Side-chain substitutions in a minibinder against a Fibrobacter PIN domain-containing protein

The starting design was a helical minibinder of 72 residues, with its first and third helices laid against a PIN domain-containing protein from Fibrobacter. Every structure and outcome here came from computation, not from an assay.

Target sequence: MIKSIEQSRILFLDSGPLVRLLQMHPDYYPIVSGVLDGVYENNVQVLVSSVTLFEICKKAYGANDGVLARQYREFFEKSANVRLCEVNADVSLKAAELFAAAARTNHKLTEAESLRLATAFVNGADCILSECANFRDATDALVVTLDEL

Starting binder sequence: MTEEEKKRKAKVMERGADLIRKFAKRFNGVTKEQTEAVVKGFNEAMDAIGYDEEEYTRILMEQLSVLYSFAN

Computed backbone of the complex, before any changes:
Amino acid sequence: MIKSIEQSRILFLDSGPLVRLLQMHPDYYPIVSGVLDGVYENNVQVLVSSVTLFEICKKAYGANDGVLARQYREFFEKSANVRLCEVNADVSLKAAELFAAAARTNHKLTEAESLRLATAFVNGADCILSECANFRDATDALVVTLDEL
Amino acid sequence: MTEEEKKRKAKVMERGADLIRKFAKRFNGVTKEQTEAVVKGFNEAMDAIGYDEEEYTRILMEQLSVLYSFAN
Repeated sequence: MIKSIEQSRILFLDSGPLVRLLQMHPDYYPIVSGVLDGVYENNVQVLVSSVTLFEICKKAYGANDGVLARQYREFFEKSANVRLCEVNADVSLKAAELFAAAARTNHKLTEAESLRLATAFVNGADCILSECANFRDATDALVVTLDEL
Repeated sequence: MTEEEKKRKAKVMERGADLIRKFAKRFNGVTKEQTEAVVKGFNEAMDAIGYDEEEYTRILMEQLSVLYSFAN
């Protein structure tokens, strides 16, 4: 499955795997780190949603740690082959569409999940690494979950 | 610290050093000497605290910020 990710043109890195990497998680860090090595070596563009930035910075500000929040932003902005993608009007419209479509199924998306998936869609990701299995029913992109690796 | 906490912390230190080295290679103008100085600073900061998983990510992000200061 890592080979399928490395053969993609654009990988969307979702919140779950990113958090595991930055936590230096003893079980999941090697998996996510290996994926990032492979995509870097194969010149795969990595996308991260600004919604992920919101989610991790929300926790930092909740702990009164504005320094950490700014350091998170700096990490995304300074990391080579990583692009921090904004929530613009195209992303917002797509997110609303995905949210409404998923609401009619057994595989619902939260508002944040809809915005993250819409970010991947609008920015042309052909592969998604996530912990959210419900993305599979909402996109034609290859969705890989951490538990499959 | 318990033995389990010591093992967990040691794994965190290994992973953080790996992450620092990995991303240092992706920045322009960061030398191997500068990278290892940041790794040393990370290890020293980690050694100065007990078992505190909330603080580990904070230390990592601070050291990555130092690393970025050498880029360009």

Helix 1 of the binder ran from the target loop carrying Met24 and Pro26 past target Tyr29, and its Lys22 and Arg26 formed salt bridges with target Asp37. Helix 3 covered a largely hydrophobic patch formed by target Leu22, Leu68, Tyr72 and Phe75. Helix 2 contributed Phe42, which rested against target Met24. Each variant was built on and compared with the current lead, initially this design.

1. Phenylalanine in place of Lys22, with arginine in place of Leu60, was predicted to make a far looser binder. Lys22 had bonded to target Ser33 and Asp37, while Leu60 had rested against target Leu22 and Met24. The variant could not be placed reliably, so its contacts were unknown. Losing a salt bridge and bringing charge to a nonpolar site were both plausible costs, and the starting design remained the lead.

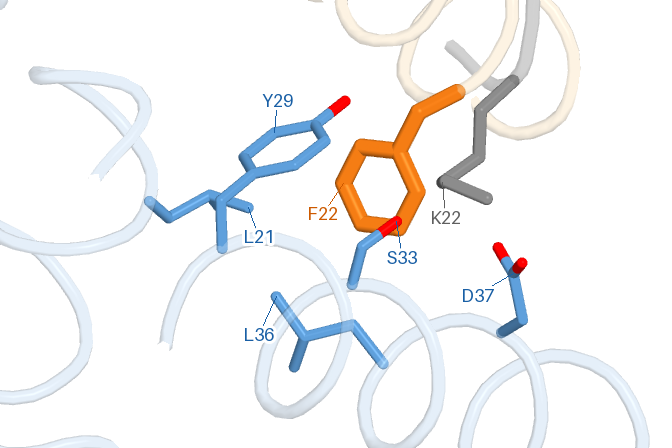
Phenylalanine (orange) in place of binder Lys22 (gray), with target residues including Tyr29, Ser33 and Asp37 in blue. Throughout, dashed lines are the polar contacts of just the one model drawn; the text follows the consensus of the predictions, so the two can differ.

2. Leucine in place of Gly16, with asparagine in place of Ser65, greatly weakened predicted binding. Gly16 had only grazed target Met24, and Ser65 had hydrogen-bonded to target Glu74. No dependable pose emerged. Leucine may have needed room that glycine did not, or asparagine may have fitted the hydrogen bond poorly, but the two effects could not be separated. Neither substitution was kept.

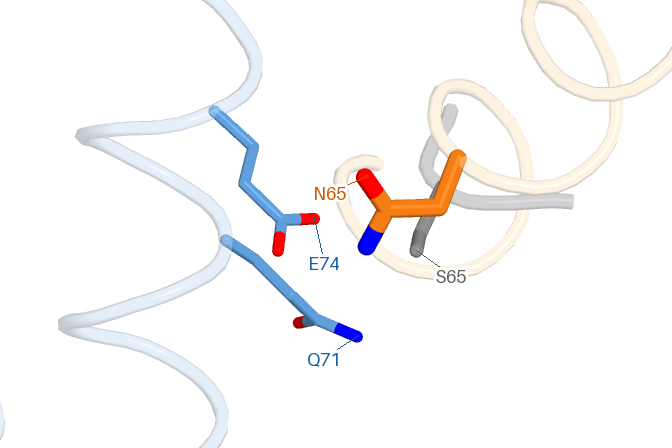
Asparagine in place of binder Ser65, beside target Gln71 and Glu74.

3. In the model, glycine in place of Arg8 left the interface about as strong as before. Arg8 had leaned on target Pro26, whereas glycine made no lasting contact. That packing, near the start of helix 1, therefore seemed to contribute little. The current lead was unchanged.

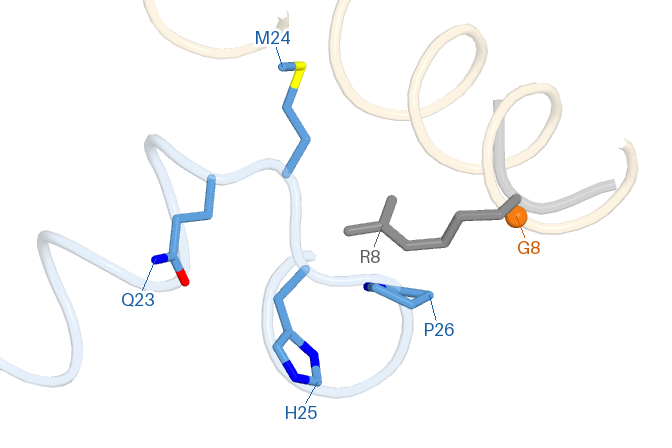
Glycine in place of binder Arg8, near the target stretch from Gln23 to Pro26.

4. Methionine in place of Phe42, with leucine in place of Met61, gave what was expected to be a much looser binder. Position 42 lost its steady contact with target Met24. Met61 had reached target Leu68, Gln71, Tyr72 and Phe75, but leucine retained only Tyr72. A shorter, branched side chain probably could not spread across that patch as flexible methionine did, although the missing ring at 42 may also have mattered. Both substitutions were dropped.

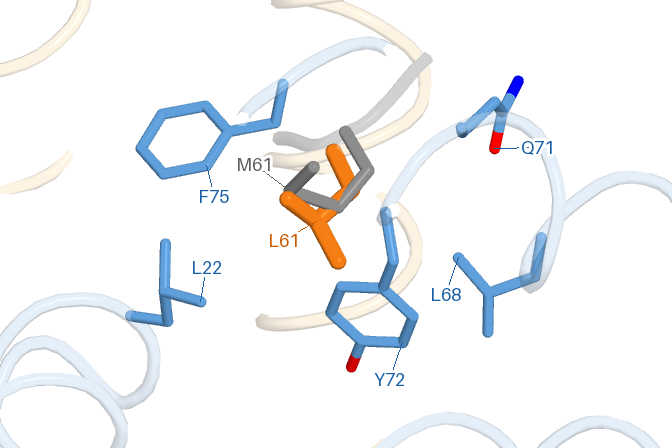
Leucine in place of binder Met61, among target Leu22, Leu68, Gln71, Tyr72 and Phe75.

5. Asparagine in place of Lys22, with leucine in place of Thr57, sharply reduced computed binding. Short, neutral asparagine scarcely reached target Ser33 and Asp37, giving up lysine's hydrogen bond and salt bridge. Thr57 had bonded to the backbone of target Leu22 and touched target Tyr72; leucine, lacking a hydroxyl, simply lay against Leu22. Binder Leu60 also lost that same target residue. New hydrogen bonds from binder Arg8 to the target backbone evidently did not compensate, and the variant was set aside.

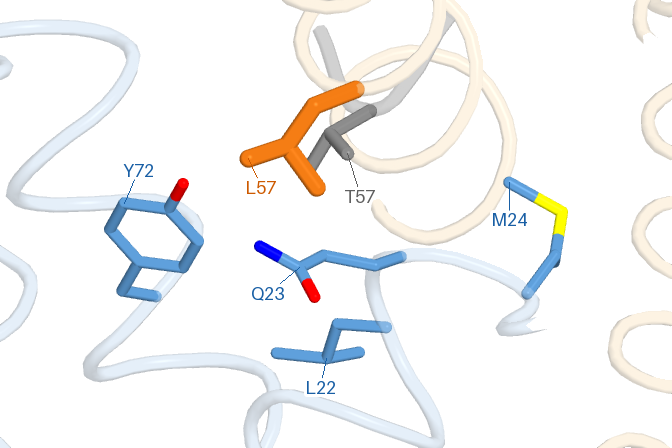
Leucine in place of binder Thr57, with target Leu22, Gln23, Met24 and Tyr72.

6. Tryptophan in place of Val12, with glutamine in place of Phe23, greatly strengthened the modelled interface. Trp12 kept valine's contact with target Met24, and also lay against target Gln23 and bonded to its backbone. The binder's new Gln23 still touched target Phe75, but now hydrogen-bonded to target Ser79, where phenylalanine had only packed. An amide plausibly suited that hydroxyl better than a ring did. Contacts also shifted along helix 1, so the gain could not be assigned to either substitution. This variant became the current lead.

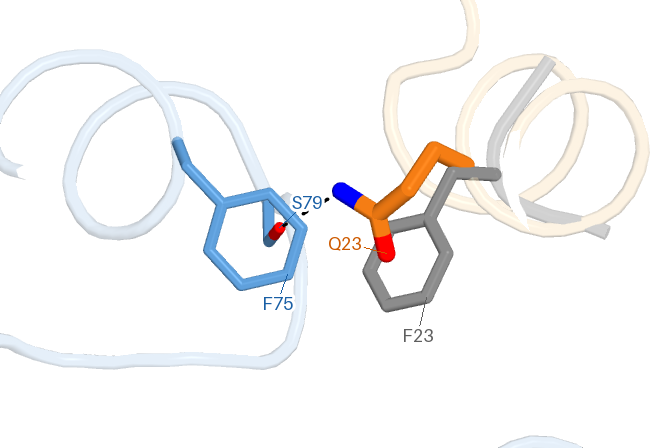
Glutamine in place of binder Phe23, beside target Phe75 and Ser79.

7. Phenylalanine in place of Asp18, with tryptophan in place of Arg58, was predicted to loosen binding severely. In the current lead, Asp18 hydrogen-bonded to target Tyr29 and Arg58 paired with target Asp65. The variant had no trustworthy pose, but aromatic rings would presumably have been poor replacements in those polar interactions. Neither was carried forward.

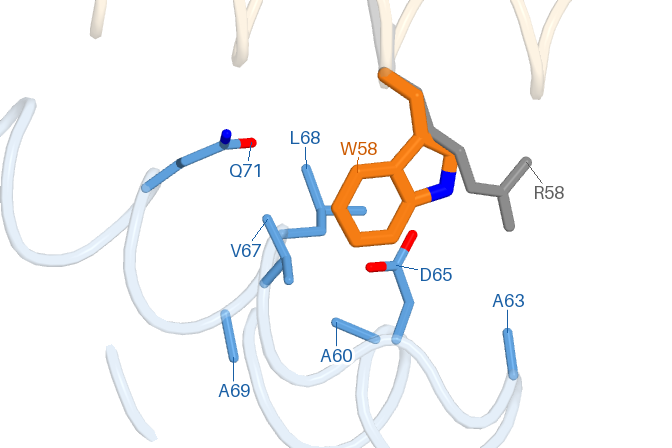
Tryptophan in place of binder Arg58, overlaid on the earlier design's pose, near target Asp65, Leu68 and Gln71.

8. Asparagine in place of Arg15, with leucine in place of Phe27, strengthened predicted binding. Arg15 had bonded to the backbone of target His25 and Pro26; Asn15 bonded to that of Met24 and His25, while staying against target Met24 and Tyr29. Leu27 kept little of phenylalanine's contact with target Lys78. Among other shifts, binder Arg8 gained a salt bridge to target Asp27, and binder Lys11 and Trp12 settled against target Pro26. The compact amide may have let helix 1 fit the loop better, though it was not tested alone. Both substitutions entered the current lead.

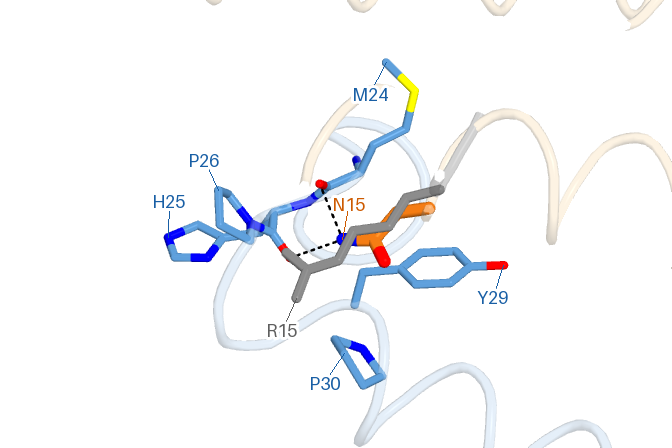
Asparagine in place of binder Arg15, with target Met24, His25, Pro26 and Tyr29.

9. According to the model, threonine in place of Asp18, with asparagine in place of Lys22, weakened the interface. Thr18 still touched target Tyr29 but lacked aspartate's hydrogen bonds to it and to target Ser33. Asn22 hydrogen-bonded to target Asp37, without lysine's salt bridge or its bond to Ser33. Thinning this polar network was the likely cost, and the current lead stood.

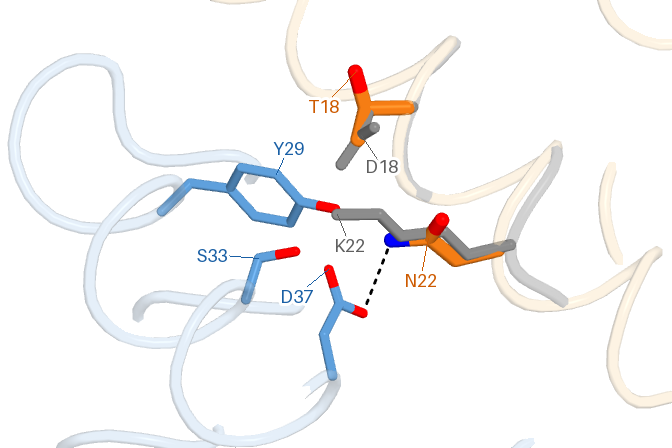
Asparagine in place of binder Lys22 and threonine in place of Asp18, facing target Tyr29, Ser33 and Asp37.

10. Lysine in place of Ala48 made the binder neither tighter nor looser in the prediction. Neither residue at this helix 2 position made a steady contact with the target, which probably explained why added length and charge were tolerated. The current lead kept alanine.

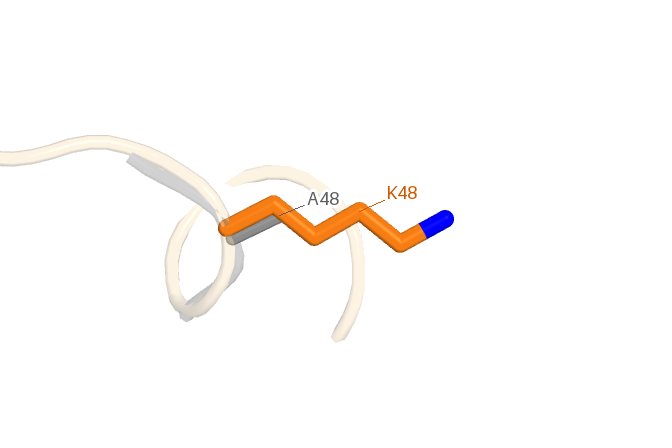
Lysine in place of binder Ala48, with no target residue near enough to be drawn.

11. Phenylalanine in place of binder Gln23, with arginine in place of Leu60, greatly weakened computed binding. Phenylalanine lay against target Phe75 and Ser79 but gave up the hydrogen bond to the serine. Arg60 kept leucine's contacts with target Leu22 and Met24 and even bonded to the Leu22 backbone. Meanwhile, binder Arg8 lost target Pro26 and Asp27, and binder Trp12 lost its hydrogen bond. The missing bond to Ser79, a charge among nonpolar groups, or both could have been responsible. The pair was discarded.

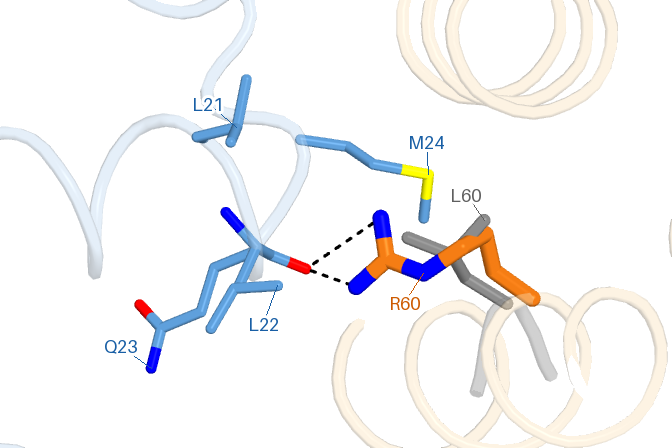
Arginine in place of binder Leu60, beside the target stretch from Leu21 to Met24.

12. Glutamine in place of Arg26, with methionine in place of Glu62, left the modelled strength of the interface about the same. Gln26 lost the salt bridge to target Asp37 but stayed against target Tyr40, and it gained packing and a backbone hydrogen bond at target Ala80, perhaps an even exchange. Position 62 only brushed target Gln71 in either form, and binder Met61 lost contact with target Phe75. The current lead did not change.

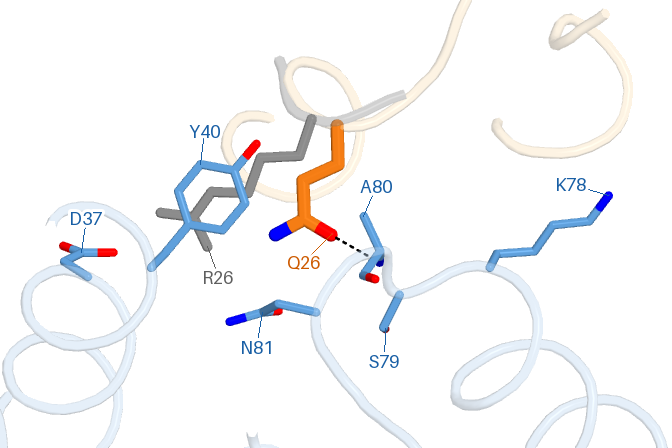
Glutamine in place of binder Arg26, with target residues including Asp37, Tyr40 and Ala80.

13. Asparagine in place of Tyr56 was predicted to give an equally tight binder. Both side chains barely reached target Met24, so the ring apparently added little. Binder Met61 gained target Leu22, while the Arg8 salt bridge and the Trp12 hydrogen bond disappeared without evident net cost. Tyrosine was retained.

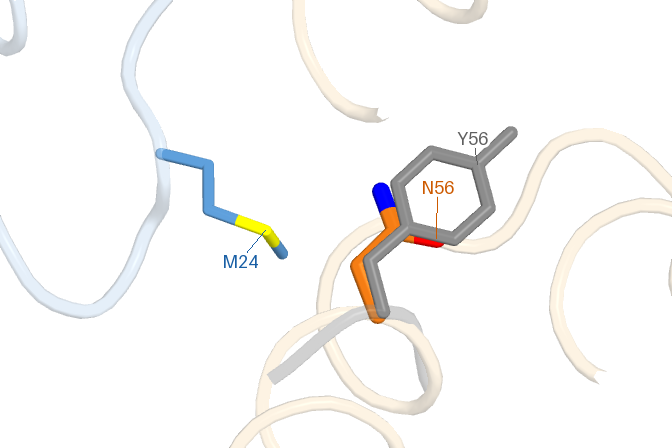
Asparagine in place of binder Tyr56, near target Met24.

14. Valine in place of Trp12, restoring the starting residue, strengthened predicted binding. Valine touched target Met24 and Pro26 as tryptophan had, but could not bond to the backbone of target Gln23. Binder Thr57 regained its bond to the backbone of target Leu22, and binder Arg8 lost its salt bridge. These contacts did not clearly explain the gain. The result suggested that glutamine had driven the improvement in variant 6, although the surrounding sequence had since changed. This variant became the current lead.

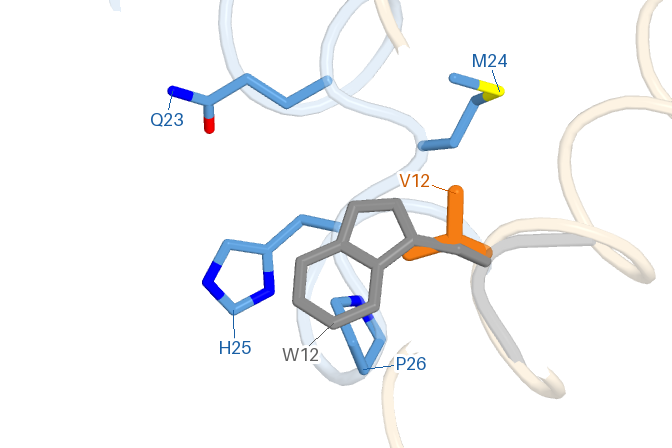
Valine in place of binder Trp12, with target Gln23, Met24, His25 and Pro26.

15. In the model, arginine in place of Val12, with glutamine in place of Arg58, neither strengthened nor weakened the interface. Arg12 preserved the packing against target Met24 and Pro26 and added a bond to the backbone of target Gln23. Gln58 replaced the salt bridge to target Asp65 with a hydrogen bond. Both substitutions may have been neutral, or their effects may have cancelled. Neither was adopted.

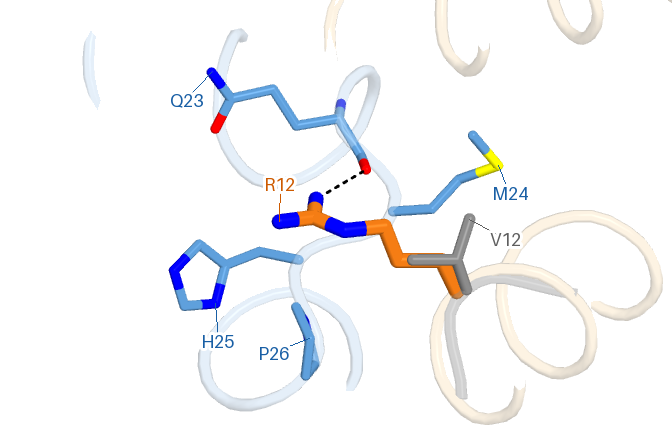
Arginine in place of binder Val12, beside target Gln23, Met24, His25 and Pro26.

16. Arginine in place of Val12, with serine in place of Glu62, left the expected affinity about where it was. Arg12 again bonded to the backbone of target Gln23 and kept valine's packing, while Ser62, like glutamate, hardly reached target Gln71. Binder Arg8 recovered its salt bridge to target Asp27 as binder Thr57 lost its bond to target Leu22, possibly offsetting changes. The current lead was retained.

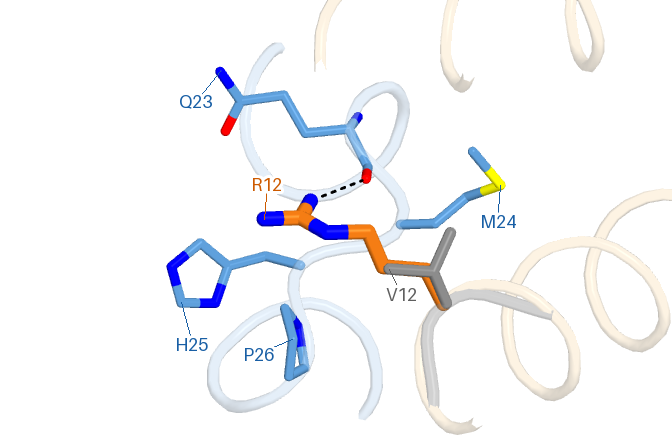
Arginine in place of binder Val12, against the target stretch from Gln23 to Pro26.

The best design overall was variant 14, which had a confidently modelled interface and was predicted to bind far better than the starting design. It differed from the start by asparagine in place of Arg15, glutamine in place of Phe23 and leucine in place of Phe27.

Final binder sequence: MTEEEKKRKAKVMENGADLIRKQAKRLNGVTKEQTEAVVKGFNEAMDAIGYDEEEYTRILMEQLSVLYSFAN

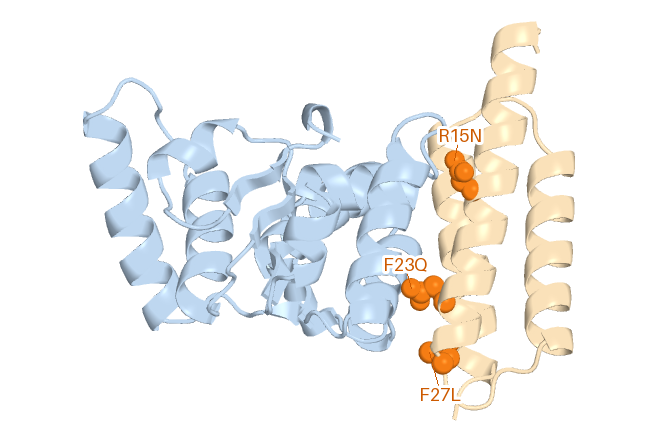
The whole final complex, with the target pale blue, the binder pale orange and side chains that differ from the start as orange spheres.

Against this target, the predictions favored a largely polar contact face on helix 1: Asn15 against the backbone of the target loop, Asp18 and Lys22 bonded to target Tyr29, Ser33 and Asp37, and binder Gln23 bonded to target Ser79. Alongside it they favored nonpolar packing, with binder Val12, Phe42 and Leu60 around target Met24, and flexible Met61 across the patch containing target Tyr72 and Phe75. The small hydroxyl side chains of binder Thr57 and Ser65 supplied hydrogen bonds at the edges of that patch. Most of these preferences were inferred from paired substitutions, and binder Leu64 and Tyr68, which also covered target Phe75, were never varied.

The predictions tolerated the substitutions tried at binder positions 8, 26, 48, 56 and 62, and preferred valine to tryptophan at 12. They disfavored variants that removed the charge at 18 or 22, put a charge at 60, trimmed the side chains at 42 and 61 together, or brought bulky hydrophobic residues to 16, 57 or 58. They gave no reason to pursue an extra hydrogen bond at the expense of the existing polar network or nonpolar packing.